The target is a BadM/Rrf2 family transcriptional regulator from Mycolicibacterium.

Target sequence: MTLSYGNGHAERSAALFNNRHLVAVVGAIAQIRNNDEFTTRRIAVATSLPDSLVRPVIQRLFTAGILEEVHRSPGPRGATYFRTAEKTGWAELKALCRTVSKGDV

Starting binder sequence: SKEEKKRFYKKIAKLAIRFFNRMKKNIKKFISANPPSDDDEEERRRIRAKIDFFFNMFKRALKYLRELEKELQ

Computed backbone of the complex, before any changes:
Amino acid sequence: MTLSYGNGHAERSAALFNNRHLVAVVGAIAQIRNNDEFTTRRIAVATSLPDSLVRPVIQRLFTAGILEEVHRSPGPRGATYFRTAEKTGWAELKALCRTVSKGDV
Amino acid sequence: SKEEKKRFYKKIAKLAIRFFNRMKKNIKKFISANPPSDDDEEERRRIRAKIDFFFNMFKRALKYLRELEKELQ
């Protein structure tokens, strides 16, 4: 599995979403099969971005209703697990970000 | 080519408008289905602020994308 983004889509991500990394994060989430749950750490690894840059994007998608919280591991360092929510605009966001990622002309 | 760039930005604008309109619809449905509790004034304020933040974000993004679409005509 290869996640790819160039300087072009980071700049378009900033213009559309006021965040350079949102398009890349959405791309990583889109590669997860069968609507499986994921953590911030999993997406950070997949995008080669620090957790601190990925976390605000995931929180934004959760607040917007694109992601839902599935459960949280117990303990002070427990991870929150998310997945895409049904009928929430995820399909539309995914299509937009895919197009943004392809458009270096 | 200039023609390819124009088609690309038109496609992005179309998809972005579609996405933000869907999000606006979802937030309106959420508000209608989950009215704030009368007996928790602070929770009502937090929910209202979150909703206002999303509507203001959507309004600004939609305005930007419509202006971009006009310039690409």
């Amino acid at each position: 599995m290869t996640l790819s983004y160039g300087n072009g889509h980071a700049e378009r991500s900033a213009a559309l979403f006021n965040n350079r990394h949102l398009v890349a994060v959405v791309g990583a989430i889109a590669q997860i099969r069968n609507n499986d749950e994921f953590t911030t750490r999993r997406i950070a690894v997949a995008t080669s971005l620090p957790d601190s840059l990925v976390r605000p994007v995931i929180q934004r998608l959760f607040t917007a209703g694109i992601l839902e919280e599935v459960h949280r591991s117990p303990g002070p360092r427990g991870a929150t697990y998310f997945r895409t929510a049904e009928k929430t605009g995820w399909a539309e966001l995914k299509a937009l970000c895919r197009t943004v990622s392809k458009g270096d002309v | 080519s200039k023609e390819e760039k124009k088609r690309f930005y038109k496609k992005i604008a179309k998809l972005a408008i579609r996405f933000f309109n869907r999000m606006k619809k979802n937030i309106k449905k959420f508000i209608s289905a989950n009215p704030p509790s009368d007996d928790d004034e602070e929770e009502r304020r937090r929910i209202r602020a979150k909703i206002d933040f999303f509507f203001n974000m959507f309004k600004r993004a939609l305005k930007y994308l419509r202006e971009l679409e006009k310039e690409l005509q």

All structures and binding effects here are computed rather than measured, and may be mistaken.

Problem: What does R18K, in the binder's first helix, do to the starting design?

Solution: The edit is predicted to be neutral and is not kept. Arginine and lysine both rest against target E92, so one long, positive side chain seems to serve as well as the other.

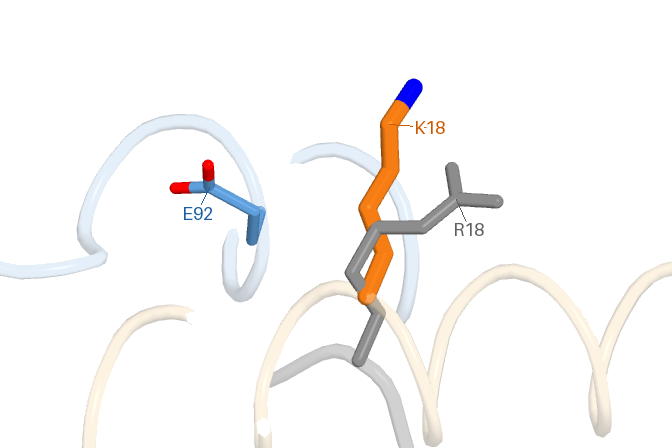
R18K beside target E92, with the old side chain in gray, the new in orange and the target in blue. Only one of the repeated predictions is pictured each time, with dashes for its possible hydrogen bonds; the discussion ignores those that don't recur across predictions.

Problem: How does the starting design fare with F8W+F54Y, an aromatic swap in each helix?

Solution: Predicted binding is about the same, and neither edit is kept. Binder W8 retains target R12 and G103, reaches V100 and hydrogen-bonds to the T99 backbone. Binder Y54 trades target T63 for A64, bonding to its backbone. These hydrogen bonds may only repay the cost of taking polar groups out of water.

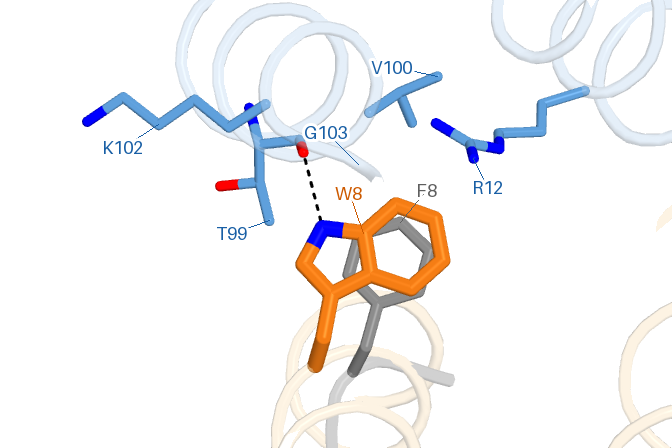
F8W among target R12, T99, V100, K102 and G103.

Problem: What follows from K70R, near the end of the second helix?

Solution: No real change is expected, and the starting design stays. Neither side chain makes lasting contact with the target, and the charge is the same.

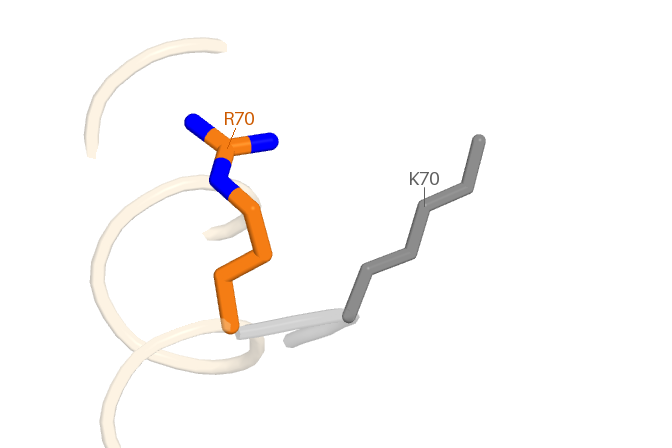
K70R, with no target residue near enough to draw.

Problem: What happens when R22A+N26F replaces two polar side chains in the first helix?

Solution: The modelled interface improves, making this the best design so far. Binder A22 still touches target E92 but gives up the salt bridge. Binder F26 loses asparagine's hydrogen bond to the target T88 backbone and lays its ring against G65 and T88. Burying nonpolar surface plausibly outweighs the lost polar bonds, although neither edit can be credited alone.

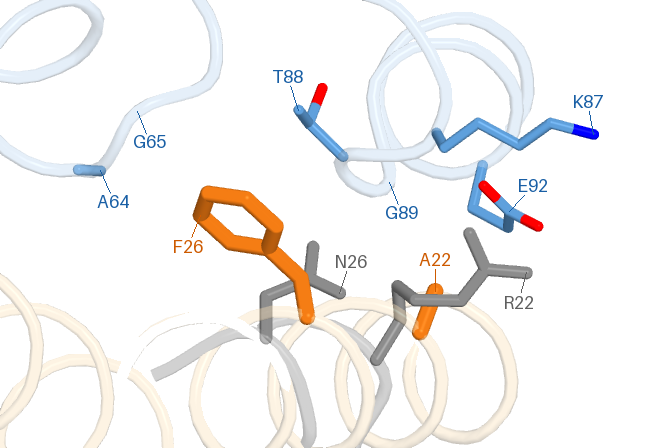
R22A+N26F near target G65, T88 and E92.

Problem: With R22A+N26F carried forward, what does M23A do in the first helix?

Solution: It is expected to hurt and is dropped. Binder M23 reaches target I66, whereas alanine has no stable partner. Such a short side chain probably leaves a gap beside this hydrophobic loop residue.

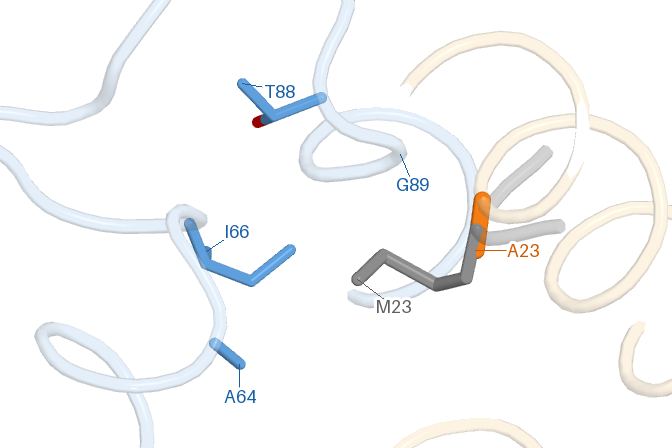
M23A near target A64, I66, T88 and G89.

Problem: How does Y64K+E71K, which puts lysines late in the second helix, compare with the best design so far?

Solution: The pair is predicted to weaken binding and is set aside. Binder Y64 covers target L3, A15 and L16, while binder E71 only grazes that L3. Neither lysine holds a contact, the binder shifts, and its R60 loses hydrogen bonds to the target backbone at A14 and A15. Uncovering the nonpolar patch is a likely cause, though the edits are not separated.

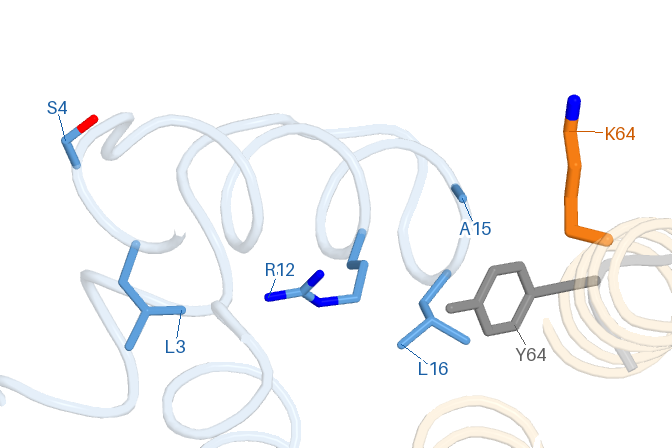
Y64K near target L3, A15 and L16.

Problem: What is the effect of A22E+K50F, with an edit in each helix?

Solution: The modelled interface deteriorates sharply, so both are discarded. Binder E22 puts a negative charge beside target E92, a probable repulsion that neither arginine nor alanine incurs. Binder F50 touches target T63 and A64 but cannot make lysine's hydrogen bond to the T63 backbone. Either change could contribute.

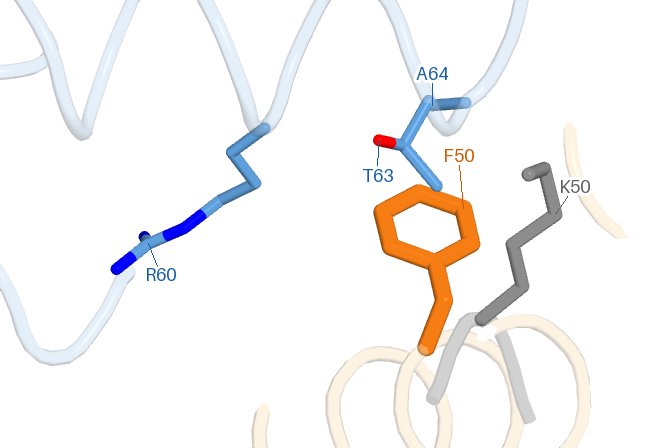
K50F near target R60, T63 and A64, with the old binder laid onto the new pose.

Problem: What does E4S+Y64D do, with edits toward opposite ends of the binder chain?

Solution: This is expected to be a weaker binder and is not kept. Binder position 4 only brushes target V105 either way. Binder D64 abandons target L3, A15 and L16 for a glancing contact with M1. As with lysine, a charged side chain seems a poor substitute for a ring on this nonpolar surface.

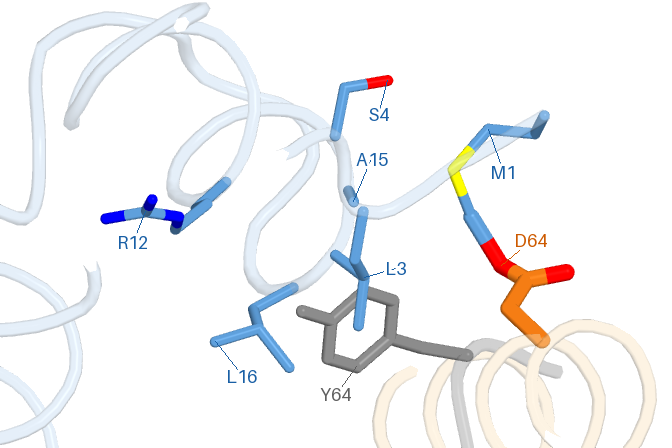
Y64D near target M1, L3, A15 and L16.

Problem: How does the design respond to Y9F+I12Y in the first helix?

Solution: The pair is predicted to be strongly deleterious and is rejected. Beforehand, binder Y9 has no persistent contact, while binder I12 nestles against target L96, T99 and V100. The edited binder cannot be placed reliably, so its contacts are unknown. One possibility is that tyrosine is too bulky and polar for the isoleucine's site.

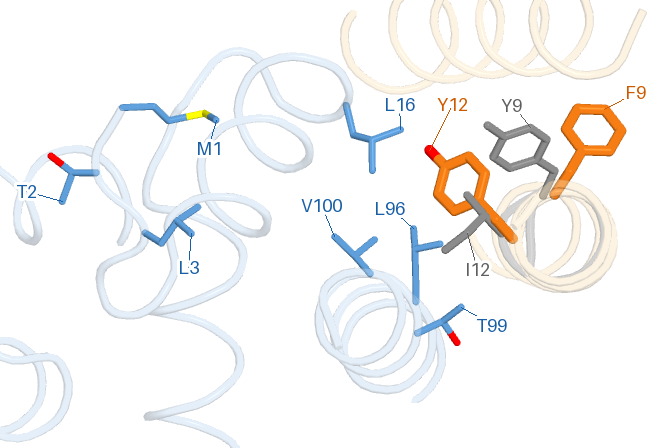
Y9F+I12Y with target residues including L3, L16, L96, T99 and V100.

Problem: What comes of F8G+L68K, which removes a hydrophobic side chain from each helix?

Solution: The trial is predicted to be neutral, and the edits are left behind. Binder G8 loses target R12, T99 and G103, and binder K68 loses target L3. New contacts, from binder Y9 to target V105 and binder M23 to target A64, may compensate. Still, the contacts do not fully explain this tolerance.

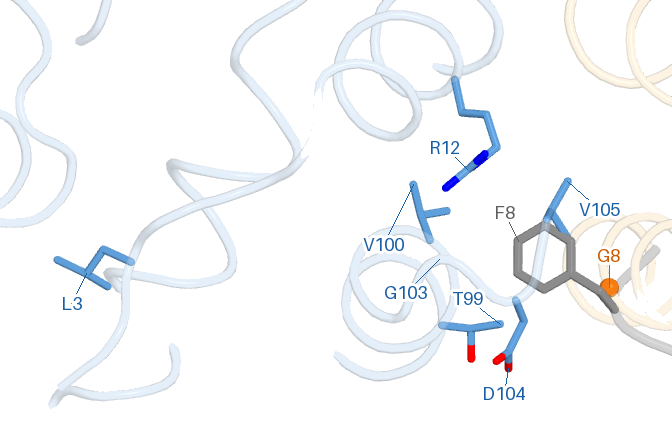
F8G near target R12, T99, G103 and V105.

Problem: What does M23L+N56D, with an edit in each helix, do to the best design so far?

Solution: It is predicted to strengthen binding, and both edits are carried forward. Binder N56 has no regular partner, but D56 forms a salt bridge with target R60. Binder L23 gives up methionine's contact with target I66 and only skims T88. The charge pair is the more evident explanation, though it is not tested alone. Leucine may also preserve useful bulk that alanine lacks at this position.

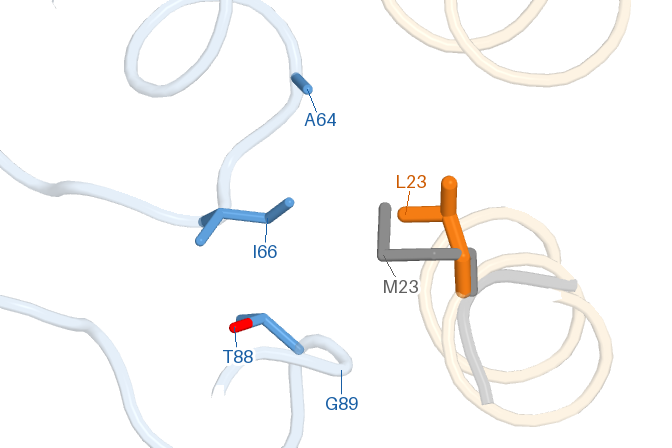
M23L near target A64, I66, T88 and G89.

Problem: Building on that design, what happens with A49G+F53H in the second helix?

Solution: A much weaker binder is expected, and the pair is dropped. Binder F53 lies across target R60, A64 and I66, whereas the smaller, more polar histidine scarcely reaches that R60. Binder G49 loses a faint contact with target T63. Lost hydrophobic packing probably matters, and glycine may also loosen the helix.

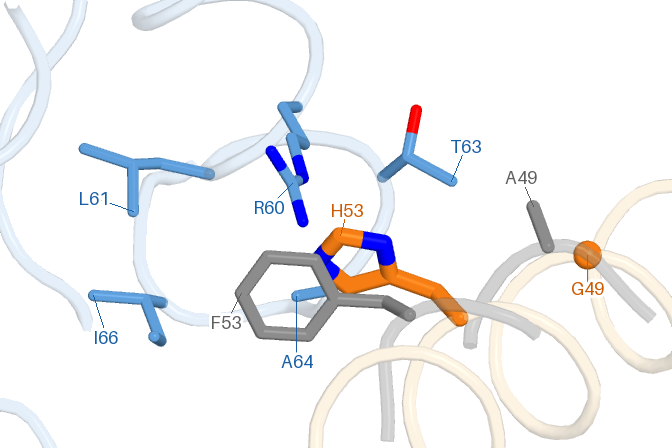
A49G+F53H near target R60, T63, A64 and I66.

Problem: How does F19L+Y64S, replacing a ring in each helix, fare?

Solution: It is expected to hurt greatly and is not adopted. Binder L19 keeps target G89, E92 and L93 but misses I66, which phenylalanine reaches. Binder S64 loses tyrosine's contacts with target R12, A15 and L16. The binder moves, and its D56 no longer pairs with target R60. The rings may help to seat the helices, though their shares cannot be separated.

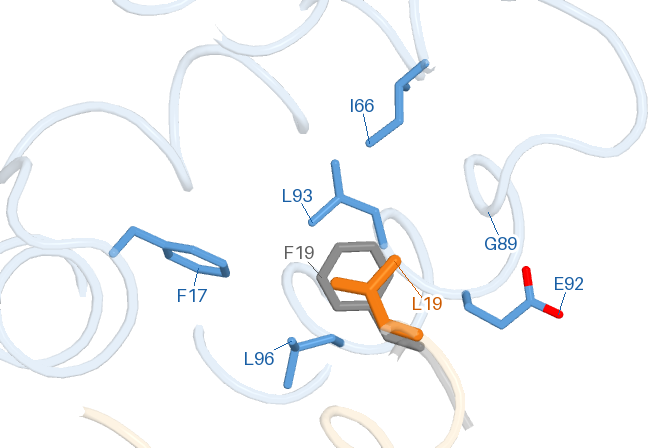
F19L among target I66, G89, E92 and L93.

Problem: What results from L15H+F53Q, which puts a polar residue in each helix?

Solution: Binding is predicted to weaken, so neither edit stays. Binder H15 retains target A95 and L96 but loses T99, and binder Q53 retains target R60 and A64 but loses I66. Both sites appear to prefer nonpolar side chains, which agrees with the trial containing F53H.

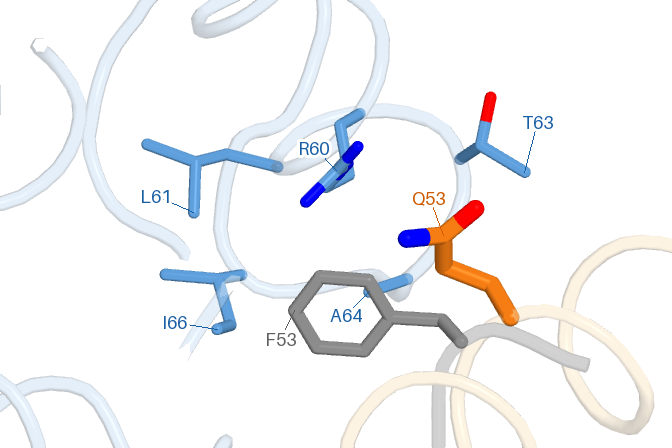
F53Q near target R60, A64 and I66.

Problem: What does M57F do in the middle of the second helix?

Solution: The edit is predicted to be beneficial and joins the best design so far. Binder M57 touches target F17, while F57 spans both F17 and L96. The rigid ring seems to fill the hydrophobic space between these target helices more fully. Elsewhere, binder R60 gains contact with target L16 and F17, and binder E71 with target Y5.

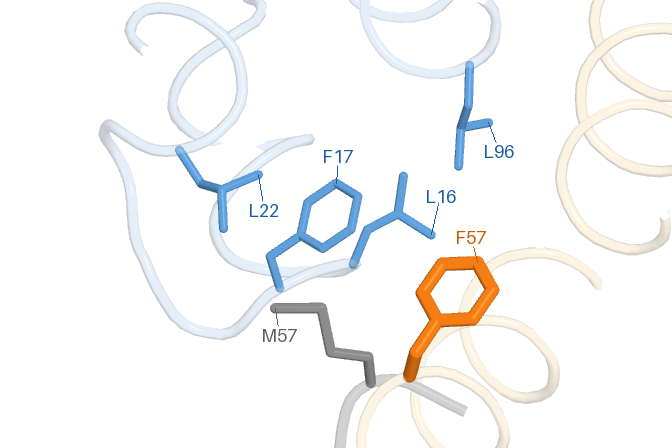
M57F among target L16, F17, L22 and L96.

Problem: What is the effect of F57M+E71P, both in the second helix?

Solution: The modelled interface deteriorates badly, and the pair is discarded. Binder M57 loses target L96. Binder P71 loses glutamate's hydrogen bond to target S4 and its packing against S4 and Y5. The setback looks larger than simply undoing M57F, suggesting that proline adds a cost, perhaps through those lost contacts or a disturbed helix end.

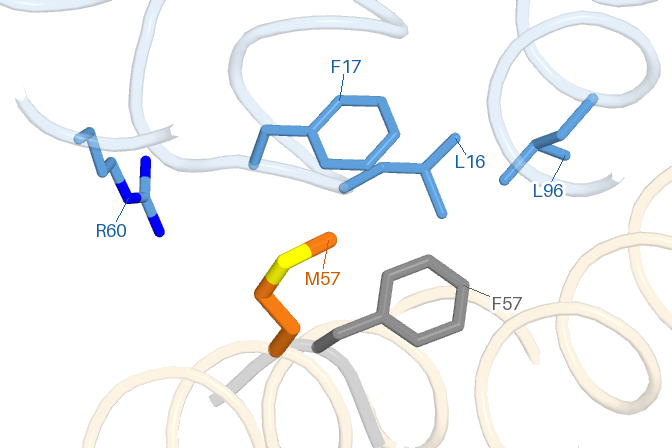
F57M near target L16, F17, R60 and L96.

Problem: How does the charge reversal K5E, early in the first helix, affect the design?

Solution: It is predicted to be deleterious, so lysine stays. Binder K5 leans on target Y5, but glutamate does not, and binder E71 also leaves that tyrosine for target T2 and L3. Lysine's long chain and positive charge may suit the aromatic ring better.

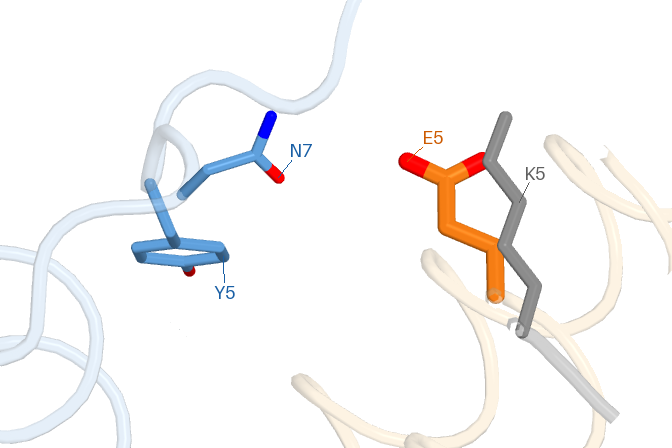
K5E near target Y5 and N7.

The best design overall carries R22A+M23L+N26F+N56D+M57F. It is expected to be a far stronger binder than the starting design, and its interface is predicted with confidence.

Final binder sequence: SKEEKKRFYKKIAKLAIRFFNALKKFIKKFISANPPSDDDEEERRRIRAKIDFFFDFFKRALKYLRELEKELQ

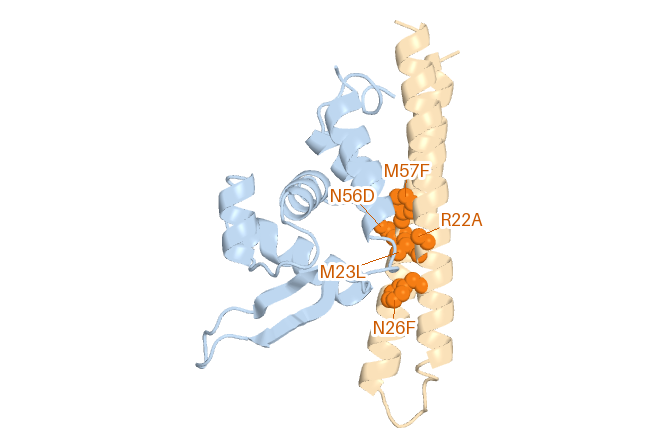
The final complex, with the target in pale blue, the binder in pale orange and side chains that differ from the start as orange spheres.

The predictions favor a broad hydrophobic face built from both binder helices. On the first, I12 and L15 supply aliphatic side chains around target L96 and T99, while binder F19 reaches target I66 and L93. On the second, rings are preferred: F53 against target A64 and I66, F57 between target F17 and L96, and Y64 over target A15 and L16. Of these, only F57 is supported by an isolated edit.

Around that face, the predictions favor a small binder A22 together with an aromatic F26, and a bulky L23 together with an acidic D56 that pairs with target R60. They also favor keeping binder K5 and E71 near target S4 and Y5. Binder positions 8, 18, 54, 68 and 70 appear tolerant of the edits tried.

The models argue against acid at binder positions 5 or 22, alanine at 23, tyrosine at 12, smaller or more polar replacements on the hydrophobic face, and helix breakers at 49 or 71, though most of these warnings rest on paired edits.